# Side-chain changes in an antibody Fv against a Prevotella cytoplasmic protein

The target was a cytoplasmic protein from Prevotella, or possibly one domain of it. The site combined its C-terminal end, part of a helix near the N-terminus, and several loops bearing acidic and hydrophobic residues.

Target sequence: MDGPDSDRILRKAHARSIRNKEQVEQSKICGCFSCCRIFPPSEITDYIPDEPPTAVCPYCNIDSVIGDASGFPITKEFLKKMKKRWF

Starting Fv: VH: EVQLVQSGAEVKKPGSSVKVSCKASGGSFSDHAVSWVRQAPGQGLEWMGGIIPVLGRANYAQKFQGRVTITADESTSTAYMELSSLRSEDTAVYYCARAGEGLNLGLFQAPSWGQGTLVTVSS VL: NFMLTQPHSVSESPGKTVTISCTRSSGDIGSVNVYWYQQRPGSAPTTVIYRDSERPSGVPDRFSGSIDSSSNSASLTISGLKTEDEADYYCQSLDLSLISAVFGGGTKLTVL

Here is the predicted structure of the unmutated complex.
């Protein structure tokens, strides 16, 4: 199931989880690939002060948030694949 | 494949500090987490903390918060761990371990291990 | 936060099969990946299993990893035991609530 092209997608999505404040704020929905919860960016209350800042999941406090403005699917299925790859 | 070479063994007095280096070669340095793990004589492995070099972010195990400082120098591909206020129970082999991939702190993604650095704390 | 519990020691004869267990005290064992490390006397650890059941290049296929949700445990199975397999074995998971690595206490494998 996991070919080179599939892994490349997961790597590209992971890159969207850091230094992502602007992209996350432009998103309609976000997801965390640590706890697999989906939420609007308005629920994000904490950012790690990277340059630019990195979003922190409001539920599990892990810096594993991606927004739909990234172009990656914010679905439970995709977040679970991301969790298994990275955690 | 990345290789991790650590600085040599050290003998320290209680109350002093030690700084162990971990030089990476044979791969990308800046975008992979480097963790520090110690092993007291006859004991198991204990995670101390880690750093993501490109971000300059470090995270520490609660037990070591306030005594450990982990840094990285991208220009030399070297991570450092400094442990202060040494006690006899800090006698251990200190390993660096580098994740194969990923930037999130605390991740172990098929790590490569350094050879270990024995730190002996005695009066 | 949670603990990973391993047997202190296991032993088995050359050519036989051994299974080393790793039981998680709270939360689901399958919620994060499990890693296995081999540490021969006097040496640094090396990875023998990552992401529950995958083998790094160079690790023989007689090493296998599995997850058992019903017992909330992971297992390392070594078949066709060789004397060179005599080592300490550690399981490891991430505690995402503490952003930290949790190691099992280690298992000494003796091949007699």
């Amino acid at each position: 199931m996991d070919g080179p092209d599939s892994d490349r997608i997961l790597r590209k999505a992971h890159a969207r989880s850091i230094r992502n404040k602007e992209q996350v704020e432009q998103s309609k929905i976000c997801g965390c690939f640590s706890c697999c919860r989906i939420f609007p960016p308005s629920e994000i209350t904490d950012y790690i002060p990277d340059e630019p800042p990195t979003a922190v999941c409001p539920y599990c406090n892990i810096d594993s948030v991606i927004g739909d403005a990234s172009g990656f699917p914010i679905t439970k299925e995709f977040l679970k694949k991301m969790k298994k790859r990275w955690f | 494949e990345v290789q991790l070479v650590q600085s040599g063994a050290e003998v320290k007095k209680p109350g002093s500090s030690v700084k162990v280096s971990c030089k990476a070669s044979g791969g990308s340095f800046s975008d992979h987490a480097v963790s520090w793990v110690r092993q007291a004589p006859g004991q198991g492995l204990e995670w101390m903390g880690g750093i993501i070099p490109v971000l300059g972010r470090a995270n520490y195990a609660q037990k070591f918060q306030g005594r450990v400082t982990i840094t990285a120098d991208e220009s030399t591909s070297t991570a450092y761990m400094e442990l202060s206020s040494l006690r006899s129970e800090d006698t251990a082999v200190y390993y660096c371990a580098r994740a194969g991939e990923g930037l999130n702190l605390g991740l172990f993604q098929a790590p490569s291990w350094g050879q270990g650095t024995l730190v002996t704390v005695s009066s | 936060n949670f603990m990973l519990t391993q047997p202190h020691s296991v032993s088995e004869s050359p050519g036989k099969t051994v299974t080393i267990s790793c039981t998680r005290s709270s939360g689901d064992i399958g919620s994060v990946n499990v890693y296995w490390y081999q540490q021969r006397p006097g040496s640094a650890p090396t990875t023998v299993i990552y992401r529950d059941s995958e083998r790094p290049s160079g690790v023989p296929d007689r090493f296998s990893g599995s997850i058992d949700s019903s017992s909330n445990s992971a297992s390392l199975t070594i078949s066709g035991l060789k004397t060179e397999d005599e080592a300490d074995y550690y399981c490891q998971s991430l505690d995402l609530s503490l952003i930290s690595a949790v190691f099992g206490g280690g298992t000494k494998l003796t091949v007699l």

All effects described here come from the scoring of predicted structures, and neither the structures nor the outcomes were confirmed by experiment. Numbering is sequential along each chain. Binder residues carry a VH or VL label, and numbered residues without one belong to the target. Each mutant was made from, and compared with, the best design up to that point, called the baseline.

## VL Asn33Met

Here's what VL Asn33Met did to this binder: it sharply lowered predicted affinity. The CDR-L1 asparagine had hydrogen-bonded to the Lys84 backbone, rested against Lys84 and Phe87, and shared a main-chain hydrogen bond with Phe87.

The mutant could not be placed reliably on the target, so its contacts are unknown. Methionine is longer and has no amide, which probably made it a poor partner for exposed target backbone. The asparagine stayed.

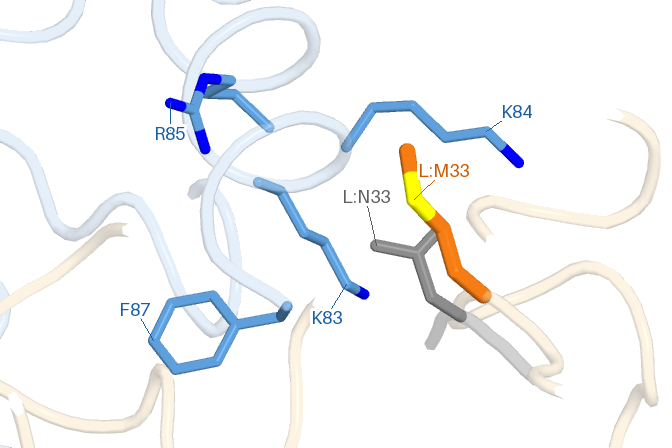
VL Asn33Met is shown with the old side chain in gray, the new one in orange, and target Lys83, Lys84, Arg85 and Phe87 in blue. Dashes in these pictures mark polar contacts in a single prediction; the text goes by what most predictions agree on, which may be fewer bonds.

## VH Leu107Phe

The predicted effect of VH Leu107Phe was that binding got stronger. Both side chains at this CDR-H3 position lay against Phe87, and in the mutant VL Val32 also met that ring. The benefit may have come from a small adjustment in how the two chains enclosed Phe87, though the contacts did not establish a need for an aromatic residue. This mutant became the baseline.

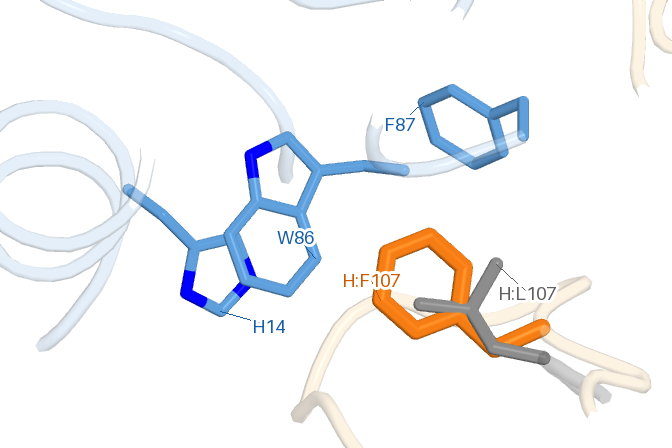
VH Leu107Phe is shown with target His14, Trp86 and Phe87.

## VH Leu103Arg

Modelled binding to the target under VH Leu103Arg was improved. The CDR-H3 leucine had only grazed His14 and Ile18. Arginine leaned on Ile18 and formed salt bridges with Asp50 and Asp63, although it also approached the positive Arg19. Elsewhere, VH Arg57 paired with Asp46 and VH Leu105 contacted Ile62.

A long, positive side chain able to reach the acidic loops plausibly outweighed any repulsion from Arg19. The change was carried forward.

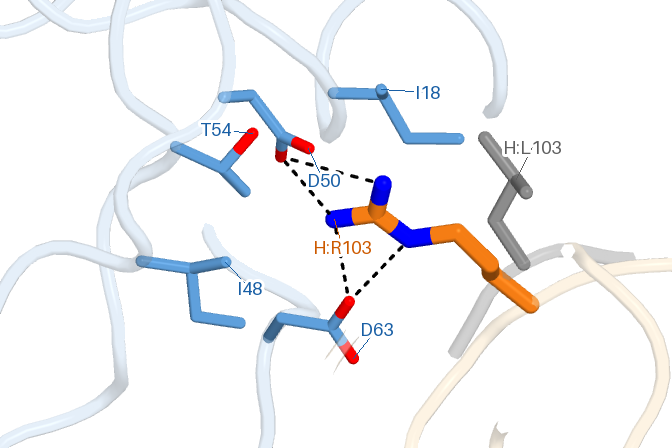
VH Leu103Arg is shown among target Ile18, Ile48, Asp50, Thr54 and Asp63.

## VL Gly30Gln

With VL Gly30Gln introduced, the computed affinity held about steady. This CDR-L1 position hydrogen-bonded to Lys84 through its own backbone, which glutamine could do as well as glycine. The new side chain added no contact, and the baseline kept glycine.

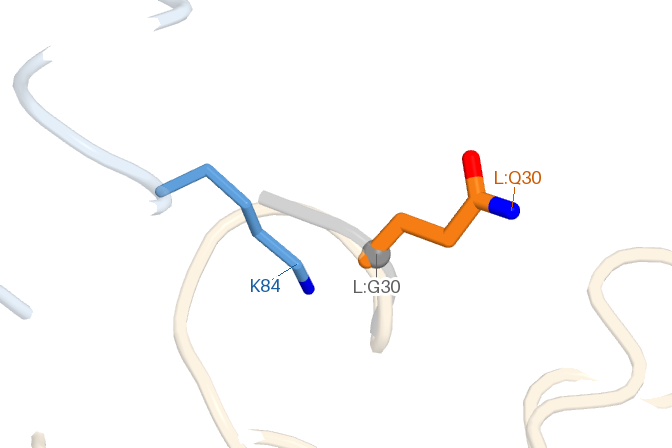
VL Gly30Gln is shown beside target Lys84.

## VL Leu96Trp

Given VL Leu96Trp, the binder was expected to bind far worse. In CDR-L3, the leucine had nestled against Ser34, Ile62 and Phe87. Tryptophan gave up all three for Lys83, while VH Asn104 and VL Val32 both lost their packing with Phe87.

New contacts from VH Val54 to Ile48 and VH Arg57 to Asn61 did not compensate. The indole was probably too large for the leucine's space and shifted the pose. The change was dropped.

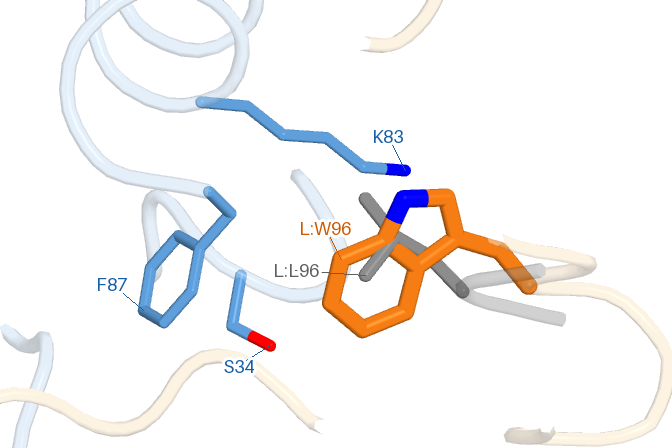
VL Leu96Trp is shown with target Ser34, Lys83 and Phe87, with the old binder laid onto the new pose.

## VL Leu96Asn

VL Leu96Asn lowered this binder's predicted affinity. Asparagine kept none of the leucine's contacts and found no stable replacement. VL Leu98 picked up Ser34 and Phe87, but VH Arg57 lost its salt bridge to Asp46 and VH Asn104 came off Phe87. A short polar amide seemed ill suited to this largely hydrophobic patch, and leucine remained.

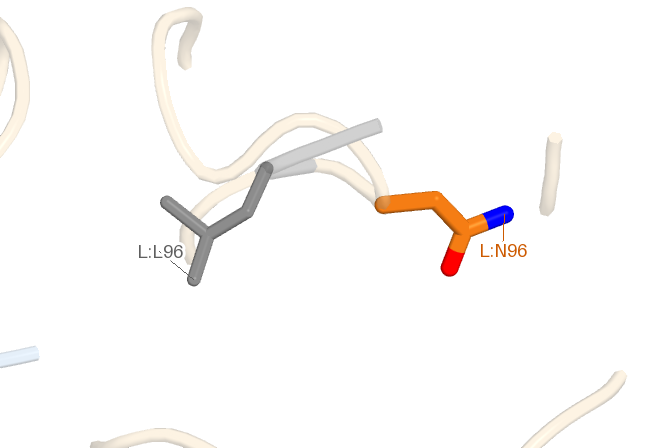
VL Leu96Asn is shown with the old binder laid onto the new pose and no target residue close enough to draw.

## VL Val32Phe

The computed effect of VL Val32Phe was much weaker binding. The backbone of this CDR-L1 residue still hydrogen-bonded to Lys84, but the new ring lay against Lys83, whereas valine had touched Phe87. VH Asn104 also lost contact with Phe87, suggesting that the extra bulk disturbed the fit beyond its own loop. The baseline kept valine.

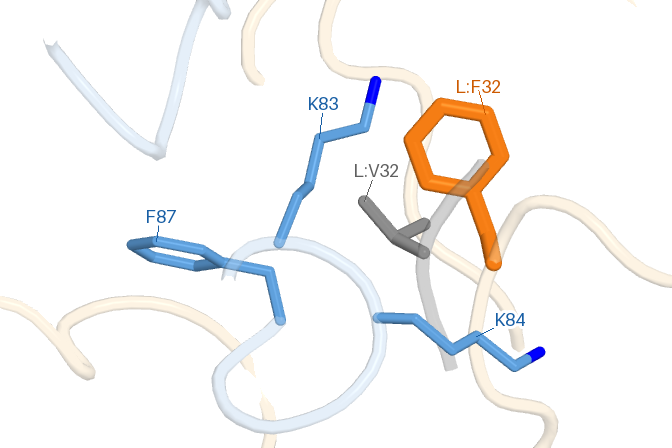
VL Val32Phe is shown near target Lys83, Lys84 and Phe87.

## VH Phe107Asn

Under VH Phe107Asn, predicted binding was improved. In the current baseline, the phenylalanine rested on Trp86. Asparagine only brushed Trp86 and Phe87, while nearby VH Gln109 gained a hydrogen bond to the Phe87 backbone.

Direct packing therefore did not explain the gain. One possibility is that a smaller, polar residue let CDR-H3 approach the backbone at the target's C-terminus more comfortably. Asparagine joined VH Arg103 in the baseline.

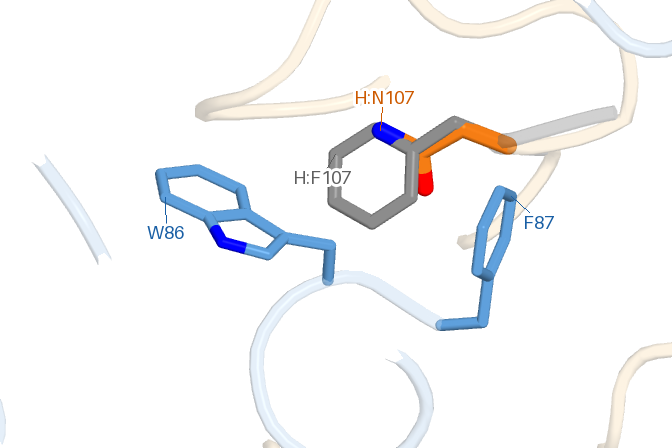
VH Phe107Asn is shown with target Trp86 and Phe87.

## VL Gly30Trp

With VL Gly30Trp in place, modelled affinity stayed about level. As with glutamine, the backbone hydrogen bond to Lys84 survived and the side chain found no partner. Tolerance of such a large residue suggested that side chains here pointed away from the interface. Glycine was retained.

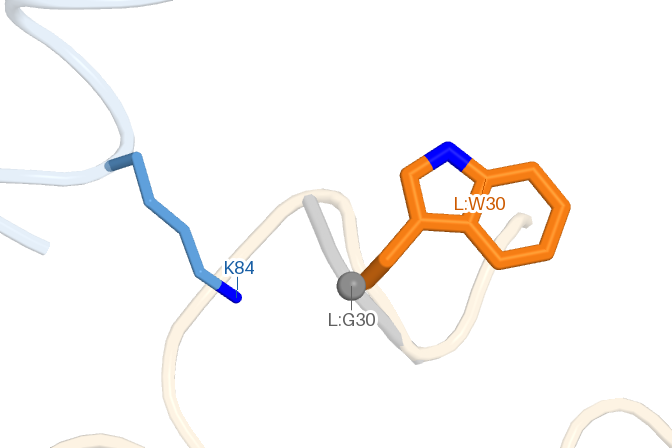
VL Gly30Trp is shown next to target Lys84.

## VL Val32Gly

Given VL Val32Gly, the Fv was predicted to bind much as before. Glycine kept the backbone bond to Lys84 but could not pack with Phe87. Hydrogen bonds around it were reshuffled: VL Asn33 gained one to Lys84 and VL Tyr35 one to the Phe87 backbone, while VH Gln109 and VL Asn33 lost theirs to that backbone and VL Gly30 lost its bond to Lys84.

Set beside the phenylalanine mutant, this implied that valine's packing was dispensable and that excess size was the greater risk. The baseline was unchanged.

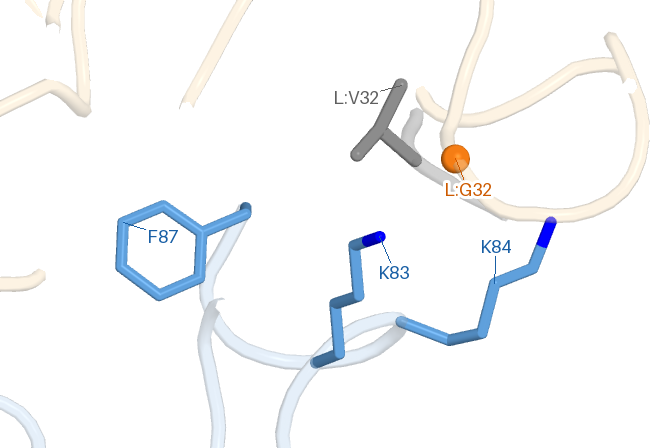
VL Val32Gly is shown with target Lys83, Lys84 and Phe87.

## VL Leu96Ile

Here's what VL Leu96Ile did: it lowered the computed affinity. Isoleucine still touched Ser34 and Phe87 but missed Ile62, and VH Gln109 lost its hydrogen bond to the Phe87 backbone. Because the two isomers are similarly hydrophobic, shape was the likely cause, with isoleucine branching closer to the main chain. Leucine stayed.

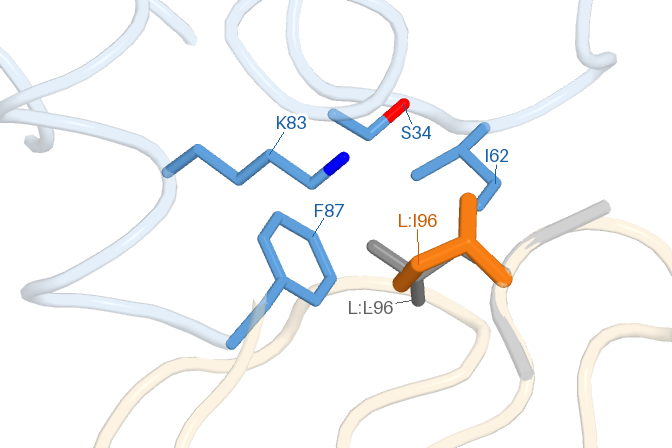
VL Leu96Ile is shown among target Ser34, Ile62, Lys83 and Phe87.

## VH Asn104Gln

The expected effect of VH Asn104Gln was binding neither clearly stronger nor weaker. The CDR-H3 asparagine had hydrogen-bonded to His14 and the Asp63 backbone while touching Phe87. Glutamine kept these interactions, added a hydrogen bond to Ser17, and pressed against Phe33, Ile62, Asp63 and Ser64.

The added contacts brought no clear benefit, perhaps because a longer side chain costs more to hold still. The baseline kept asparagine.

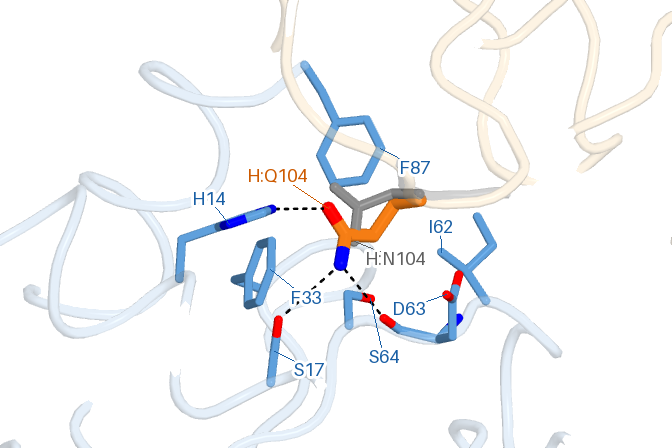
VH Asn104Gln is shown with target His14, Ser17, Phe33, Ile62, Asp63, Ser64 and Phe87.

## VL Leu96Gln

Predicted binding under VL Leu96Gln was impaired. Glutamine hydrogen-bonded to Ser34 and stayed against Phe87, but like the other replacements here it lost Ile62. The polar bond apparently could not make up for leucine's hydrophobic fit across all three residues, and the change was not kept.

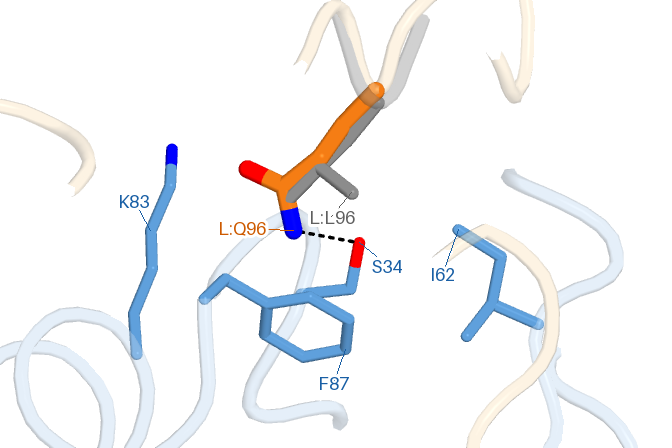
VL Leu96Gln is shown near target Ser34, Ile62, Lys83 and Phe87.

## VH Arg103Thr

With VH Arg103Thr introduced, the modelled affinity fell. In this baseline, arginine contacted Ile18 and formed a salt bridge with Asp50, whereas threonine made no lasting contact. Removing the positive charge near Arg19 did not offset that loss. Like the original leucine, threonine presumably lacked the reach and charge for this spot, so arginine remained.

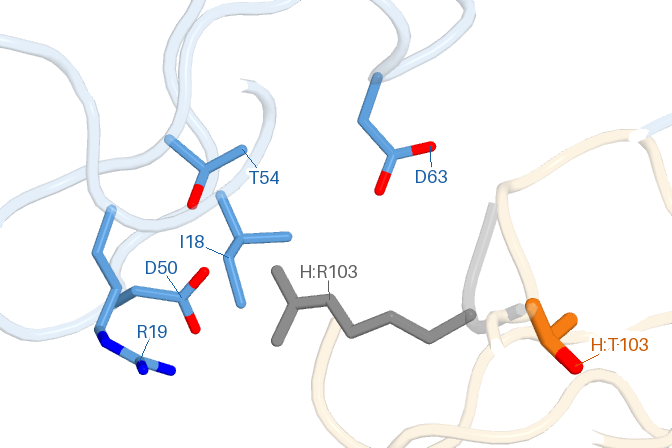
VH Arg103Thr is shown with target Ile18, Arg19, Asp50, Thr54 and Asp63.

## VL Ile99Lys

Given VL Ile99Lys, the binder was expected to bind about as well as the baseline. The CDR-L3 isoleucine had lain against Asn61 and Ile62. Lysine kept Ile62, probably through its aliphatic stem, and exchanged the Asn61 contact for a hydrogen bond to the Cys60 backbone. The trade appeared even, and isoleucine stayed.

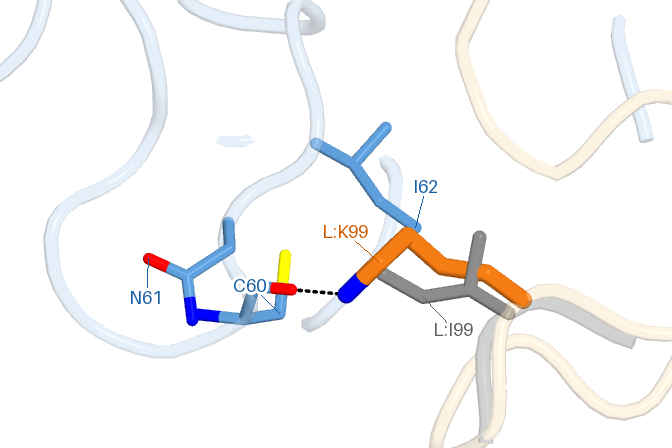
VL Ile99Lys is shown beside target Cys60, Asn61 and Ile62.

## VL Ser53Asn

VL Ser53Asn left this binder's predicted affinity essentially unchanged. Neither residue at this CDR-L2 position engaged the target consistently, so swapping one small polar group for another probably mattered little. Serine was retained.

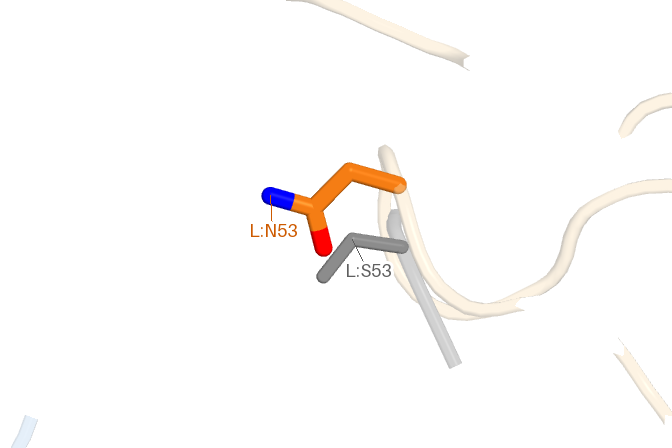
VL Ser53Asn is shown with no target residue near enough to draw.

## VH Pro111Leu

The modelled effect of VH Pro111Leu was that binding got stronger. Neither proline nor leucine made a stable target contact, but other CDR-H3 residues gained some. VH Arg103 recovered its salt bridge with Asp63, and VH Asn104 added a hydrogen bond to Ser17 and packing with Phe33.

Proline restricts backbone geometry, so replacing it may have let the loop settle better against the target. This mutant became the baseline.

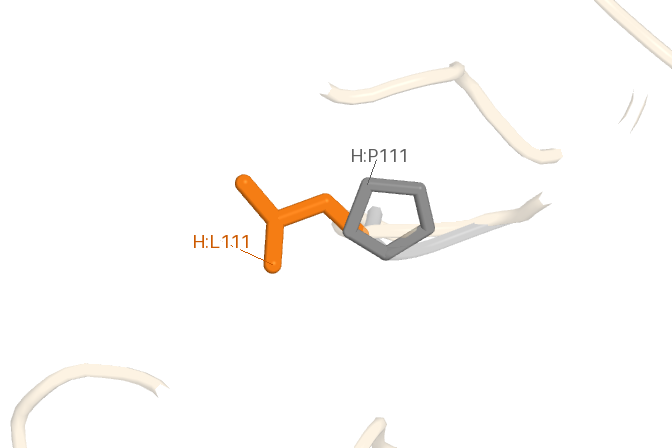
VH Pro111Leu is shown without target residues, as none lay close enough to draw.

## VL Arg51Glu

Computed binding under VL Arg51Glu was roughly preserved. The CDR-L2 arginine had sat near the similarly charged Arg85, yet glutamate made only glancing contact with that residue. VH Glu101 gained a salt bridge with Arg11, but VH Arg103 lost Asp63 and approached Arg19, and VH Asn104 lost Ser17 and Phe33. Those losses may have cancelled any relief from repulsion. The baseline kept arginine.

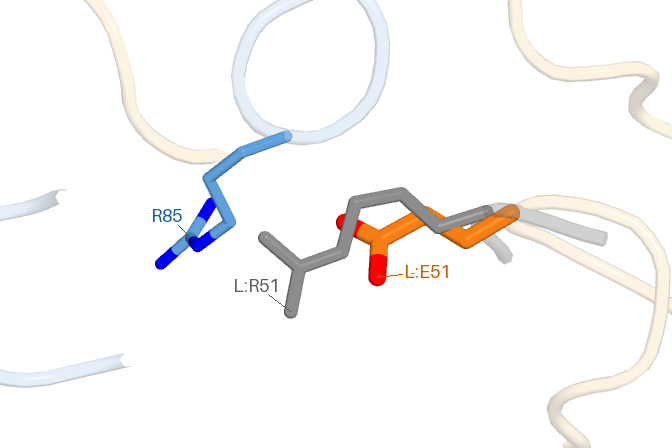
VL Arg51Glu is shown next to target Arg85.

## The resulting Fv

The best design overall was the VH Pro111Leu mutant, which differed from the start by VH Leu103Arg, VH Leu107Asn and VH Pro111Leu. It was predicted to bind far better than the starting Fv, and its interface was modelled with confidence.

Final sequence: VH: EVQLVQSGAEVKKPGSSVKVSCKASGGSFSDHAVSWVRQAPGQGLEWMGGIIPVLGRANYAQKFQGRVTITADESTSTAYMELSSLRSEDTAVYYCARAGEGRNLGNFQALSWGQGTLVTVSS VL: NFMLTQPHSVSESPGKTVTISCTRSSGDIGSVNVYWYQQRPGSAPTTVIYRDSERPSGVPDRFSGSIDSSSNSASLTISGLKTEDEADYYCQSLDLSLISAVFGGGTKLTVL

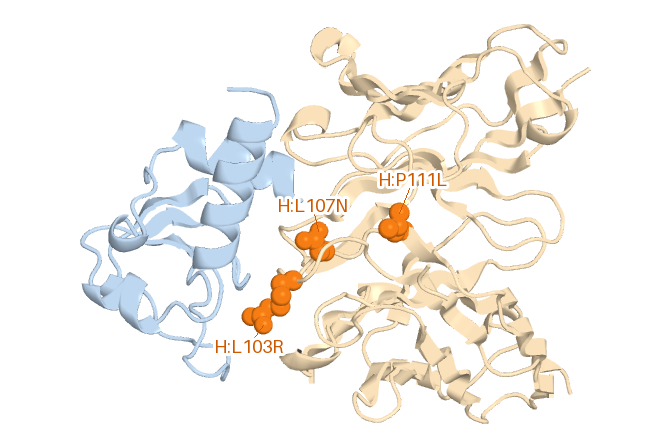
The whole final complex is shown with the target in pale blue, the binder in pale orange, and side chains that differ from the start as orange spheres.

## What this target wants from a binder

The predictions favored a close fit around the target's C-terminus. VL Val32, VL Asn33, VL Leu94 and VL Leu96 gathered around Phe87, while VL Asp52 paired with Lys84. VL Leu96, which also reached Ser34 and Ile62, outperformed all four replacements. Small amides suited the exposed backbone, with VL Asn33 bonding to that of Lys84 and, in the final model, VH Asn107 to that of Trp86.

Toward the acidic loops, the models favored a long positive side chain, with VH Arg103 reaching Asp50 and Asp63. VH Arg57 supplied a similar pairing with Asp46, though it was never varied. Either asparagine or glutamine served at VH position 104 to link His14 with the Asp63 backbone, and leucine was preferred to proline at VH position 111, probably for its effect on the loop.

The predictions argued against methionine at VL position 33, bulky aromatics at VL positions 32 and 96, polar or beta-branched replacements for VL Leu96, and shorter, uncharged residues at VH position 103. The changes tried at VL positions 30, 51, 53 and 99 made little difference to predicted binding.